Antibody Fv substitutions against a Dehalogenimonas TfoX-domain protein

The target was a TfoX N-terminal domain-containing protein from Dehalogenimonas, possibly just one domain of it.

Target sequence: MKWEKCSTELSATLAAATAGSPAQKRMMFGCPAYFINDNMVTGVHQSNIILRLSEADRRSMFKEFDEAAPFEPFSGRSMKEYLALPAVVSDNSTVFQSWLSKAFG

Starting Fv: VH: EVQLVESGGGLVRPGRSLRLSCTVSGFSVSHITISWVRQAPGKGLEWISFIRIKLYGYTKEYAASVKGRFTISRDDSKNIAYLQMNSLKTEDTAVYYCTRLQREQTDDRISWSVGVWGQGTTVTVSS VL: DIQMTQSPSSLSASVGDRVTITCRTSQDIGTNLAWYQQKPGKAPKLLIFDATSLETGVPSRFSGSGSGTVFTLTISSLQPEDFAAYYCQQSTGGTITFGQGTRLEIK

Backbone model:
Amino acid sequence: MKWEKCSTELSATLAAATAGSPAQKRMMFGCPAYFINDNMVTGVHQSNIILRLSEADRRSMFKEFDEAAPFEPFSGRSMKEYLALPAVVSDNSTVFQSWLSKAFG
Amino acid sequence: EVQLVESGGGLVRPGRSLRLSCTVSGFSVSHITISWVRQAPGKGLEWISFIRIKLYGYTKEYAASVKGRFTISRDDSKNIAYLQMNSLKTEDTAVYYCTRLQREQTDDRISWSVGVWGQGTTVTVSS
Amino acid sequence: DIQMTQSPSSLSASVGDRVTITCRTSQDIGTNLAWYQQKPGKAPKLLIFDATSLETGVPSRFSGSGSGTVFTLTISSLQPEDFAAYYCQQSTGGTITFGQGTRLEIK
């Protein structure tokens, strides 16, 4: 298939991880996204969890994982504030929670 | 913390072969790009080769000075990378550093920096 | 291949001096330039990435500037631990090239 549906597993993971947060859930292109003051903090895009991170935190992710990538929801246009989390991060509960907390801080 | 430890250096005659190993600890090698940099006695740094991760097809690049003679490889299951050096010349005499390349996020350019260095292993090619 | 030329090749300076080292490239590399420090018998250490950005843990007396084909590393007030070799590095075009190095010695 040339296109990919939103991961239901990641959607459930992110729903559990954001429970009790002040973020407001919205559905964007069939995927959950979580907003604070109209800014997306985290969400799911196809097979990746997306985080909004500081420049320093984004650099740390790139230093640790060659798999890390910018978030590009539109062809050829990256959203500089966001990263698409590699599976190695999102599949490890402890590592994922550490990075998710940086997105909310 | 990521640590890189080189081994396999030694004295070898011209025309012979030698294989260097780089053992990675504190992190899985499967998530990092490994590179080799050498430094001849009293000289500057010379990048030799890198190998990317499986996600990027294990893509390899070589400096012109070693292309065709040296082969970089990795065994992710053993947390090891290798540099196979064939047809060695006296000018290959150097300290060889195993390194990790890290990608610096810039606007629309990819920038590499060398963030982690091993202590080096010495290769001497002499008659 | 992109050629990298550092100047000077060596210099002598005293503690407290301001020192500038220049790296010139044969092609426009944007801001894709890093600086390294190497002390005798030790592996190099990253100082500056992306031409001007200071690596974590590097003292603020180090700074980088430039873009395109001319770049500088400046040490605003030399300390005894700063006497070392310094290298610039680029990675444009899929390969990596270092400058030939600059040796900074105590006067």

The site covered helical target residues R59, F62, K63, E64 and V88, plus loop residues F65 through P70 and K80. Antibody positions are marked heavy or light and numbered sequentially along each chain. Every structure and outcome here came from computation, not from an assay. Each trial was built on the best design so far, the parent.

Trial 1. With heavy R52S + light F49L, predicted affinity fell. Heavy R52 had formed a salt bridge with target D66, and framework residue light F49 had rested against target R59. The variant had no reliable binding pose, and either the lost charge or the lost ring could have contributed.

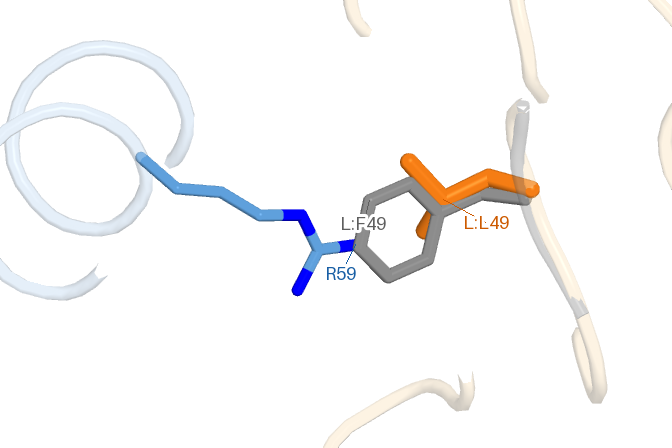
Light F49L near target R59, with the variant overlaid on the parent's pose (old side chain gray, new orange, target residues blue). Each close-up shows one of several predicted models, with close polar atoms joined by dashes; the text goes by what most predictions agree on, which may be fewer bonds.

Trial 2. Given heavy I53M, the variant was expected to fall short of the parent. The CDR-H2 isoleucine had packed against target D66 and E67, whereas methionine gave no dependable pose. A compact, branched side chain may have suited that loop better than a long, flexible one.

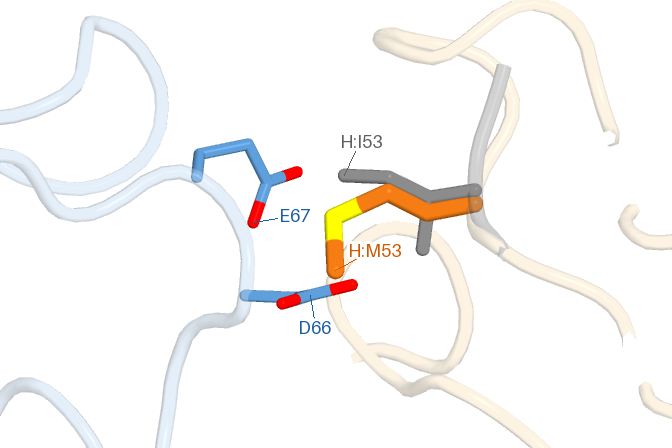
Heavy I53M near target D66 and E67, with the variant overlaid on the parent's pose.

Trial 3. Adding heavy F27S + Y56T + R103K made no real difference to predicted binding. Heavy position 27 let go of target E64 and F65, and heavy position 56 of target D66. Heavy K103 kept arginine's packing on target F62 and hydrogen bond to the A68 backbone, adding a salt bridge and backbone hydrogen bond to D66. Those gains may have offset the losses.

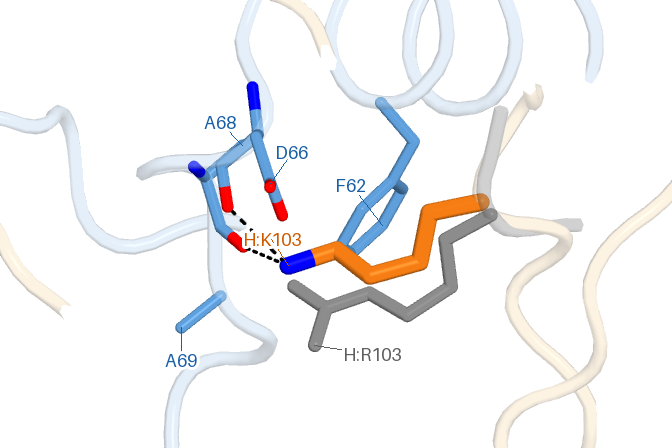
Heavy R103K with target F62, D66, A68 and A69.

Trial 4. Heavy Y56G lowered the modelled affinity. The tyrosine had lain against target D66 and hydrogen-bonded to its backbone, while glycine left the pose uncertain. Since threonine had been tolerated without those contacts in trial 3, extra CDR-H2 flexibility was one possible cause.

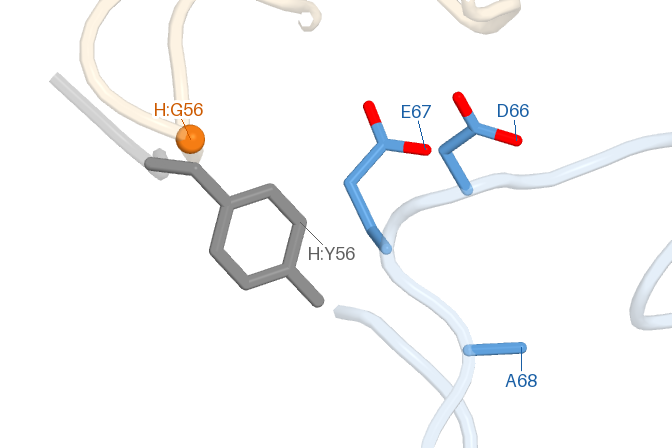
Heavy Y56G with target D66, E67 and A68.

Trial 5. With heavy I32L + R52K + light E55Q, the variant was expected to equal the parent. Heavy L32 stayed peripheral, heavy K52 lost the salt bridge to target D66, and light Q55 gave up those to target R59 and K63. Heavy E104 also released R59. However, heavy R100 now paired with target D66 and light D50 with R59, so neighboring charges apparently compensated.

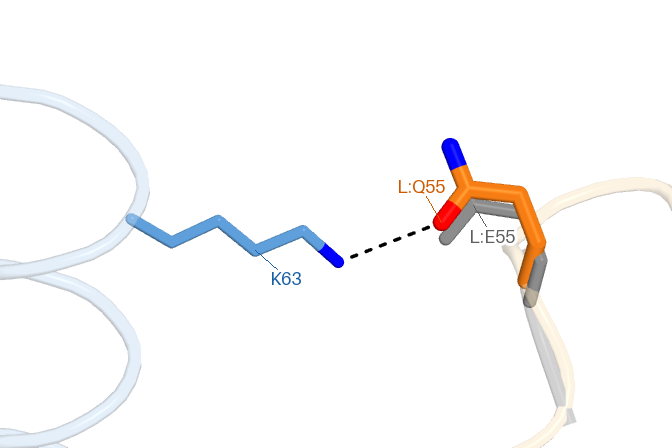
Light E55Q with target K63, with the parent overlaid on the new pose.

Trial 6. Adding heavy R52L + Y56N + light E55Q weakened predicted binding. The replaced residues had held target D66 from CDR-H2 and target R59 and K63 from CDR-L2, and no trustworthy pose remained. Light E55Q had been tolerated in trial 5, which cast some suspicion on the heavy pair.

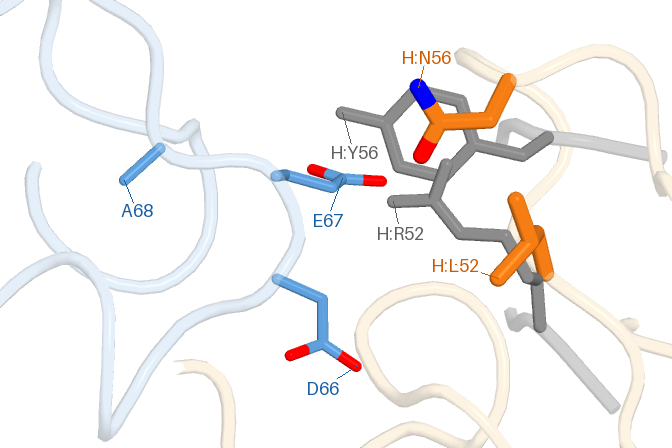
Heavy Y56N and R52L with target D66, E67 and A68.

Trial 7. Under heavy I53T + Y56N, computed affinity dropped. Both original residues had packed on target D66, with heavy I53 also reaching E67. The smaller, polar pair yielded no settled pose, perhaps because they covered less of that loop, though their effects could not be separated.

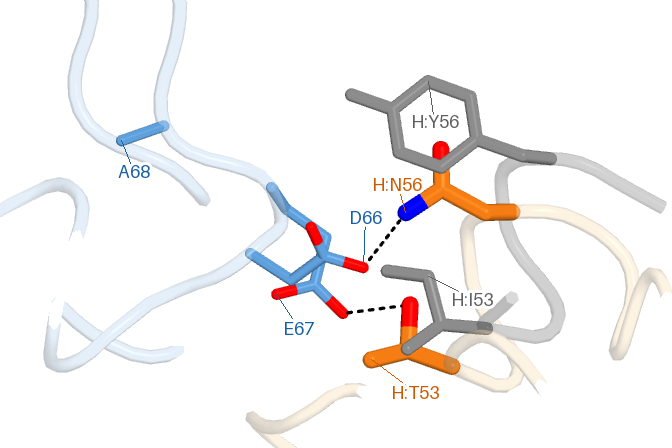
Heavy I53T and Y56N with target D66, E67 and A68.

Trial 8. Given heavy R52N + R103N + light E55Q, the variant was expected to trail the parent. Three charges went at once, and the pose became unreliable. Besides the salt bridges being removed, heavy R103 had spanned target F62 and the A68 backbone, a reach that lysine had matched but short asparagine probably could not.

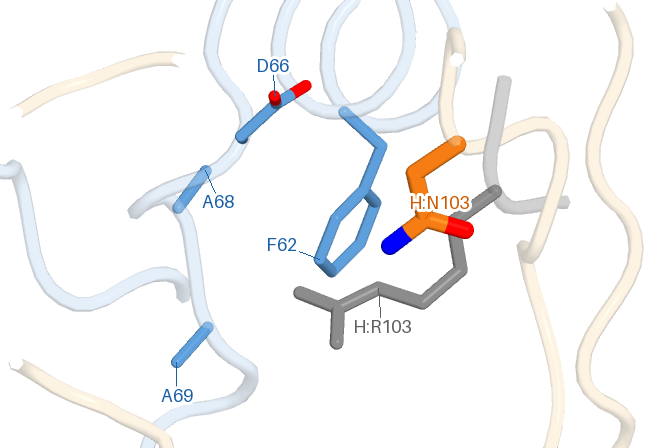
Heavy R103N with target F62, D66, A68 and A69.

Trial 9. Adding heavy H31N + R103F + E104Y loosened predicted binding. Heavy H31 had packed against target F65, E67 and V88 and hydrogen-bonded with D66 and E67. The new CDR-H3 aromatics could not reproduce arginine's hydrogen bonding or glutamate's salt bridge to target R59. With no clear pose, the cause stayed unresolved.

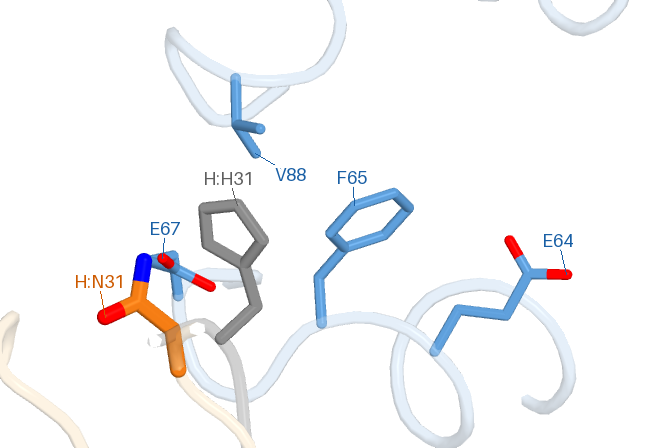
Heavy H31N near target E64, F65, E67 and V88, with the variant overlaid on the parent's pose.

Trial 10. With heavy S30A, modelled affinity held steady. Serine and alanine both only grazed target E67, suggesting that this CDR-H1 hydroxyl contributed little.

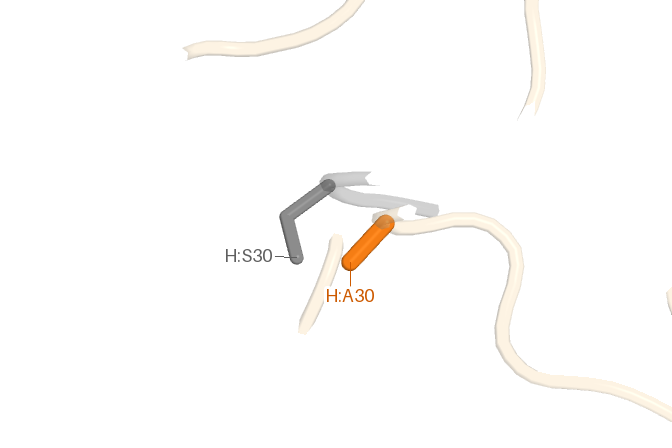
Heavy S30A, with no target residue close enough to be drawn.

Trial 11. The heavy E104P + Q105R variant was expected to bind less well than the parent. Heavy E104 had paired with target R59 and heavy Q105 had packed on target F62, but the variant found no convincing pose. Proline may have distorted CDR-H3, or the swing toward positive charge may have been unwelcome near target R59 and K80.

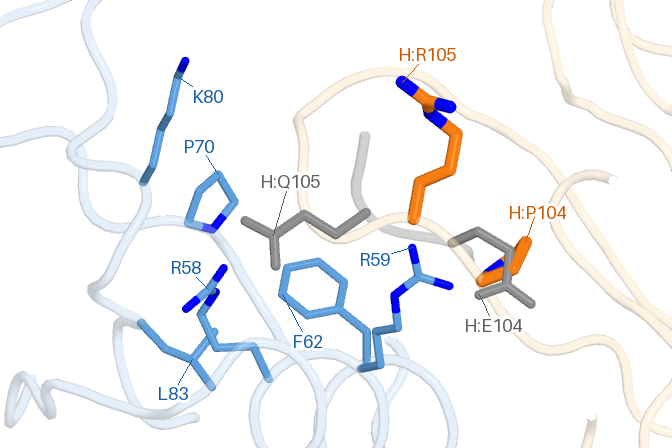
Heavy Q105R and E104P with target R58, R59, F62, P70, K80 and L83.

Trial 12. Adding heavy Y56Q tightened predicted binding, and this became the parent. Glutamine only brushed target D66, where tyrosine had packed and hydrogen-bonded, while heavy R100 gained a hydrogen bond to the target F62 backbone. The local contacts did not explain the gain, although the ring was evidently dispensable.

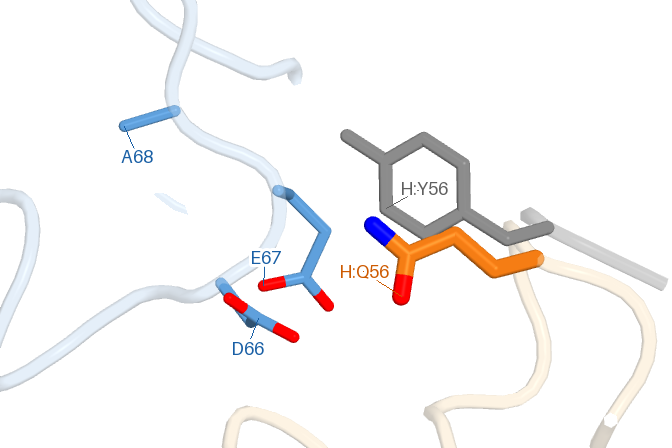
Heavy Y56Q with target D66, E67 and A68.

Trial 13. With heavy E104H + light G30S, predicted affinity rose, and both were carried forward. Heavy position 104 traded its salt bridge to target R59 for packing on K63, while light position 30 made no lasting contact before or after. The pose shifted: heavy F27 and H31 lost some contacts, but heavy R100 hydrogen-bonded to the target E64 backbone and heavy R103 to those of F65 and D66. That closer CDR-H3 grip plausibly explained the gain, though neither substitution was isolated.

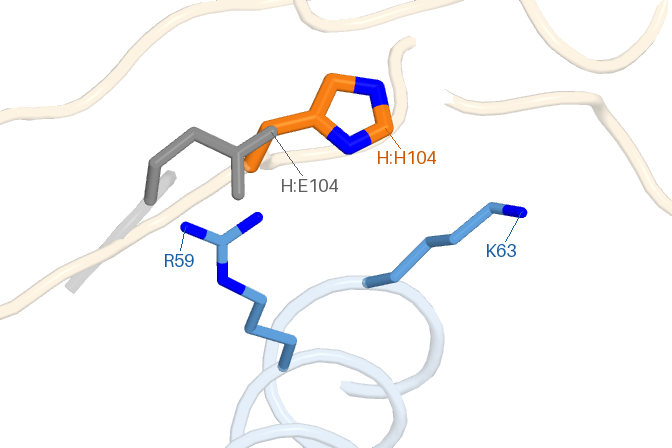
Heavy E104H with target R59 and K63.

Trial 14. Given heavy Q105K, the variant was expected to fall far short of the parent. Glutamine had rested on target F62, and lysine left no credible pose. This echoed the arginine in trial 11, suggesting that positive charge fitted poorly against this hydrophobic residue.

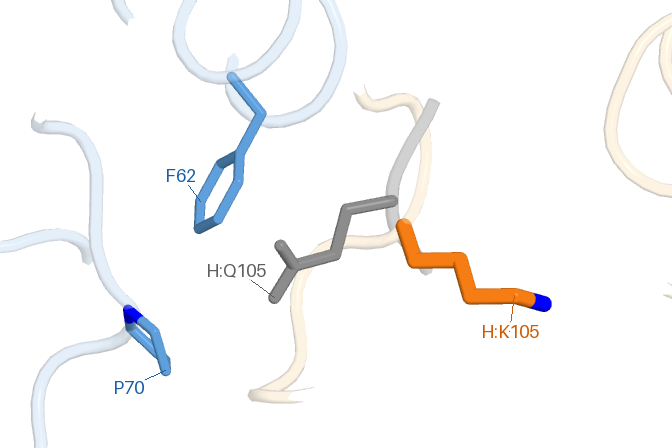
Heavy Q105K with target F62 and P70.

Trial 15. Adding heavy L55K + Q102F strengthened predicted binding, giving a new parent. Heavy K55 kept leucine's packing on target E67 and added a hydrogen bond to its backbone, placing a positive charge by an acidic loop. Heavy F102 packed on target K63 as glutamine had, and a ring can sit well against lysine's aliphatic stem. Either or both could have helped.

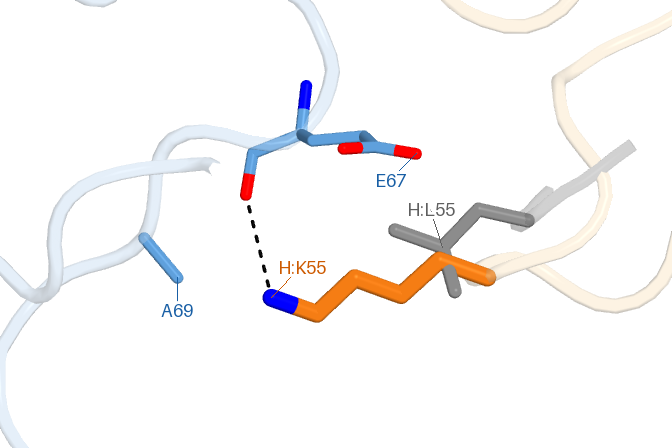
Heavy L55K with target E67 and A69.

Trial 16. With heavy F27Y + S30R + I32L, computed affinity climbed, and all three were kept. Heavy position 27 went from packing on target F65 to skimming V88, while heavy R30 and L32 stayed at the fringes of target E67 and D66. Elsewhere, heavy R109 no longer sat close to target R59. Relief of that like-charge repulsion may have helped, since the direct contacts explained little.

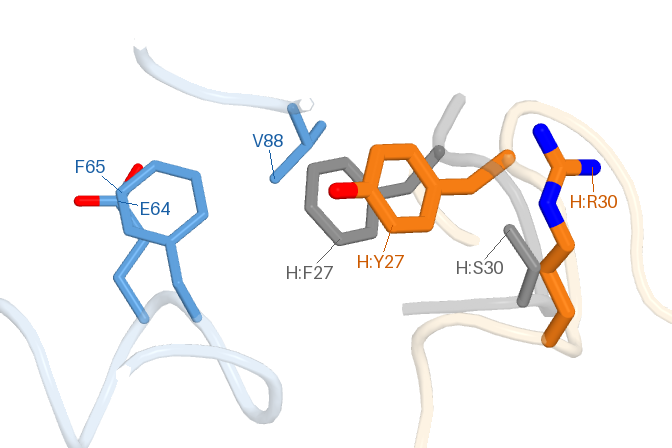
Heavy F27Y and S30R with target E64, F65 and V88.

Trial 17. Given heavy Q105K on this newer parent, the variant was expected to bind far more weakly. Lysine still packed on target F62, joined by heavy I110. However, heavy R103 lost its backbone hydrogen bond with target K63, light F49 came off K63, and heavy D107 came off target K80. The substitution appeared to unsettle its neighbors despite keeping its own contact.

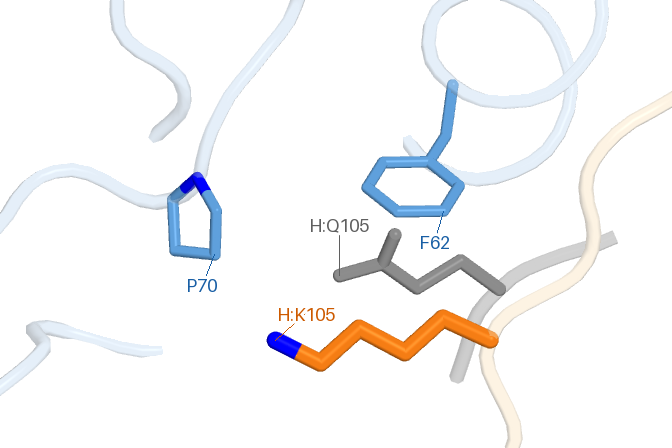
Heavy Q105K with target F62 and P70.

Trial 18. Adding heavy H31S + I53S + Q105K made predicted binding much weaker. Both serines hydrogen-bonded to target D66, and heavy R52 regained its salt bridge there, but heavy positions 31 and 53 lost target E67, as did the heavy K55 hydrogen bond. Heavy K105 scarcely reached target F62. Heavy Q105K alone had already caused a large drop, so the serines' share was unknown.

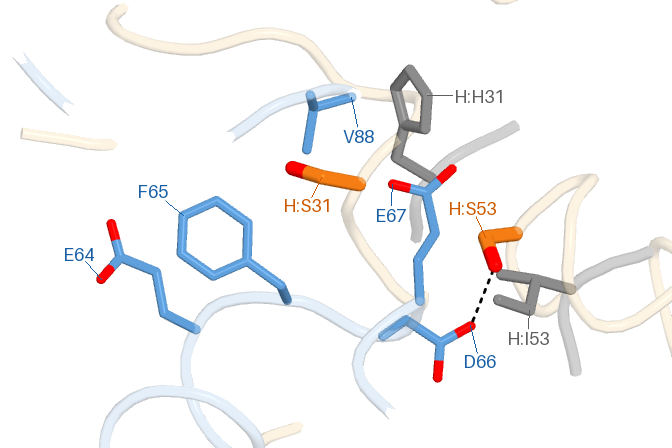
Heavy H31S and I53S with target E64, F65, D66, E67 and V88.

The best design came from trial 16 and carried heavy F27Y + S30R + I32L + L55K + Y56Q + Q102F + E104H + light G30S. It was predicted to bind far better than the starting Fv, with a confidently modelled interface.

Final Fv: VH: EVQLVESGGGLVRPGRSLRLSCTVSGYSVRHLTISWVRQAPGKGLEWISFIRIKKQGYTKEYAASVKGRFTISRDDSKNIAYLQMNSLKTEDTAVYYCTRLFRHQTDDRISWSVGVWGQGTTVTVSS VL: DIQMTQSPSSLSASVGDRVTITCRTSQDISTNLAWYQQKPGKAPKLLIFDATSLETGVPSRFSGSGSGTVFTLTISSLQPEDFAAYYCQQSTGGTITFGQGTRLEIK

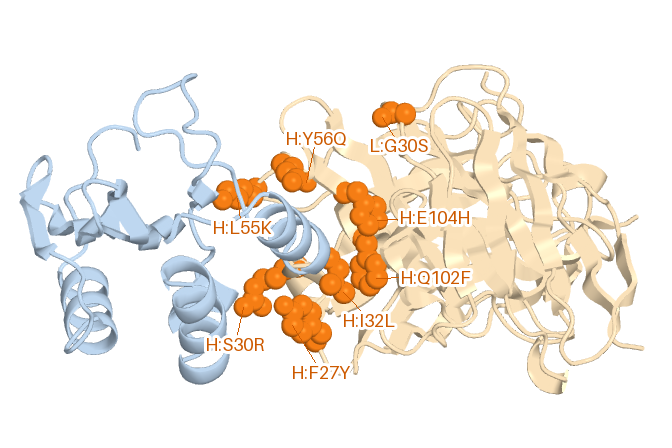
The whole final complex, with the target pale blue, the binder pale orange and side chains differing from the start as orange spheres.

The predictions favored hydrogen-bond donors and positive charge around the target's D66–E67 loop, supplied by heavy H31, T33, K55, Q56, R100 and R103, with branched heavy I53 packed alongside. Heavy 103 seemed to need a long, basic residue reaching both target F62 and the loop backbone, and heavy 105 did best as neutral glutamine against F62. Target K63 was covered by rings at heavy 102, heavy 104 and light 49. Acidic light D50 and E55 paired with target R59 and K63, while heavy D107 lay against target K80. The original salt bridges from heavy 52 and 104 were absent from the final model.

The clearest thing to avoid was lysine at heavy 105, followed by methionine at heavy 53 and glycine at heavy 56. Uncharged residues at heavy 52 or 103 and asparagine at heavy 56 were also disfavored, though only ever in combination with other substitutions.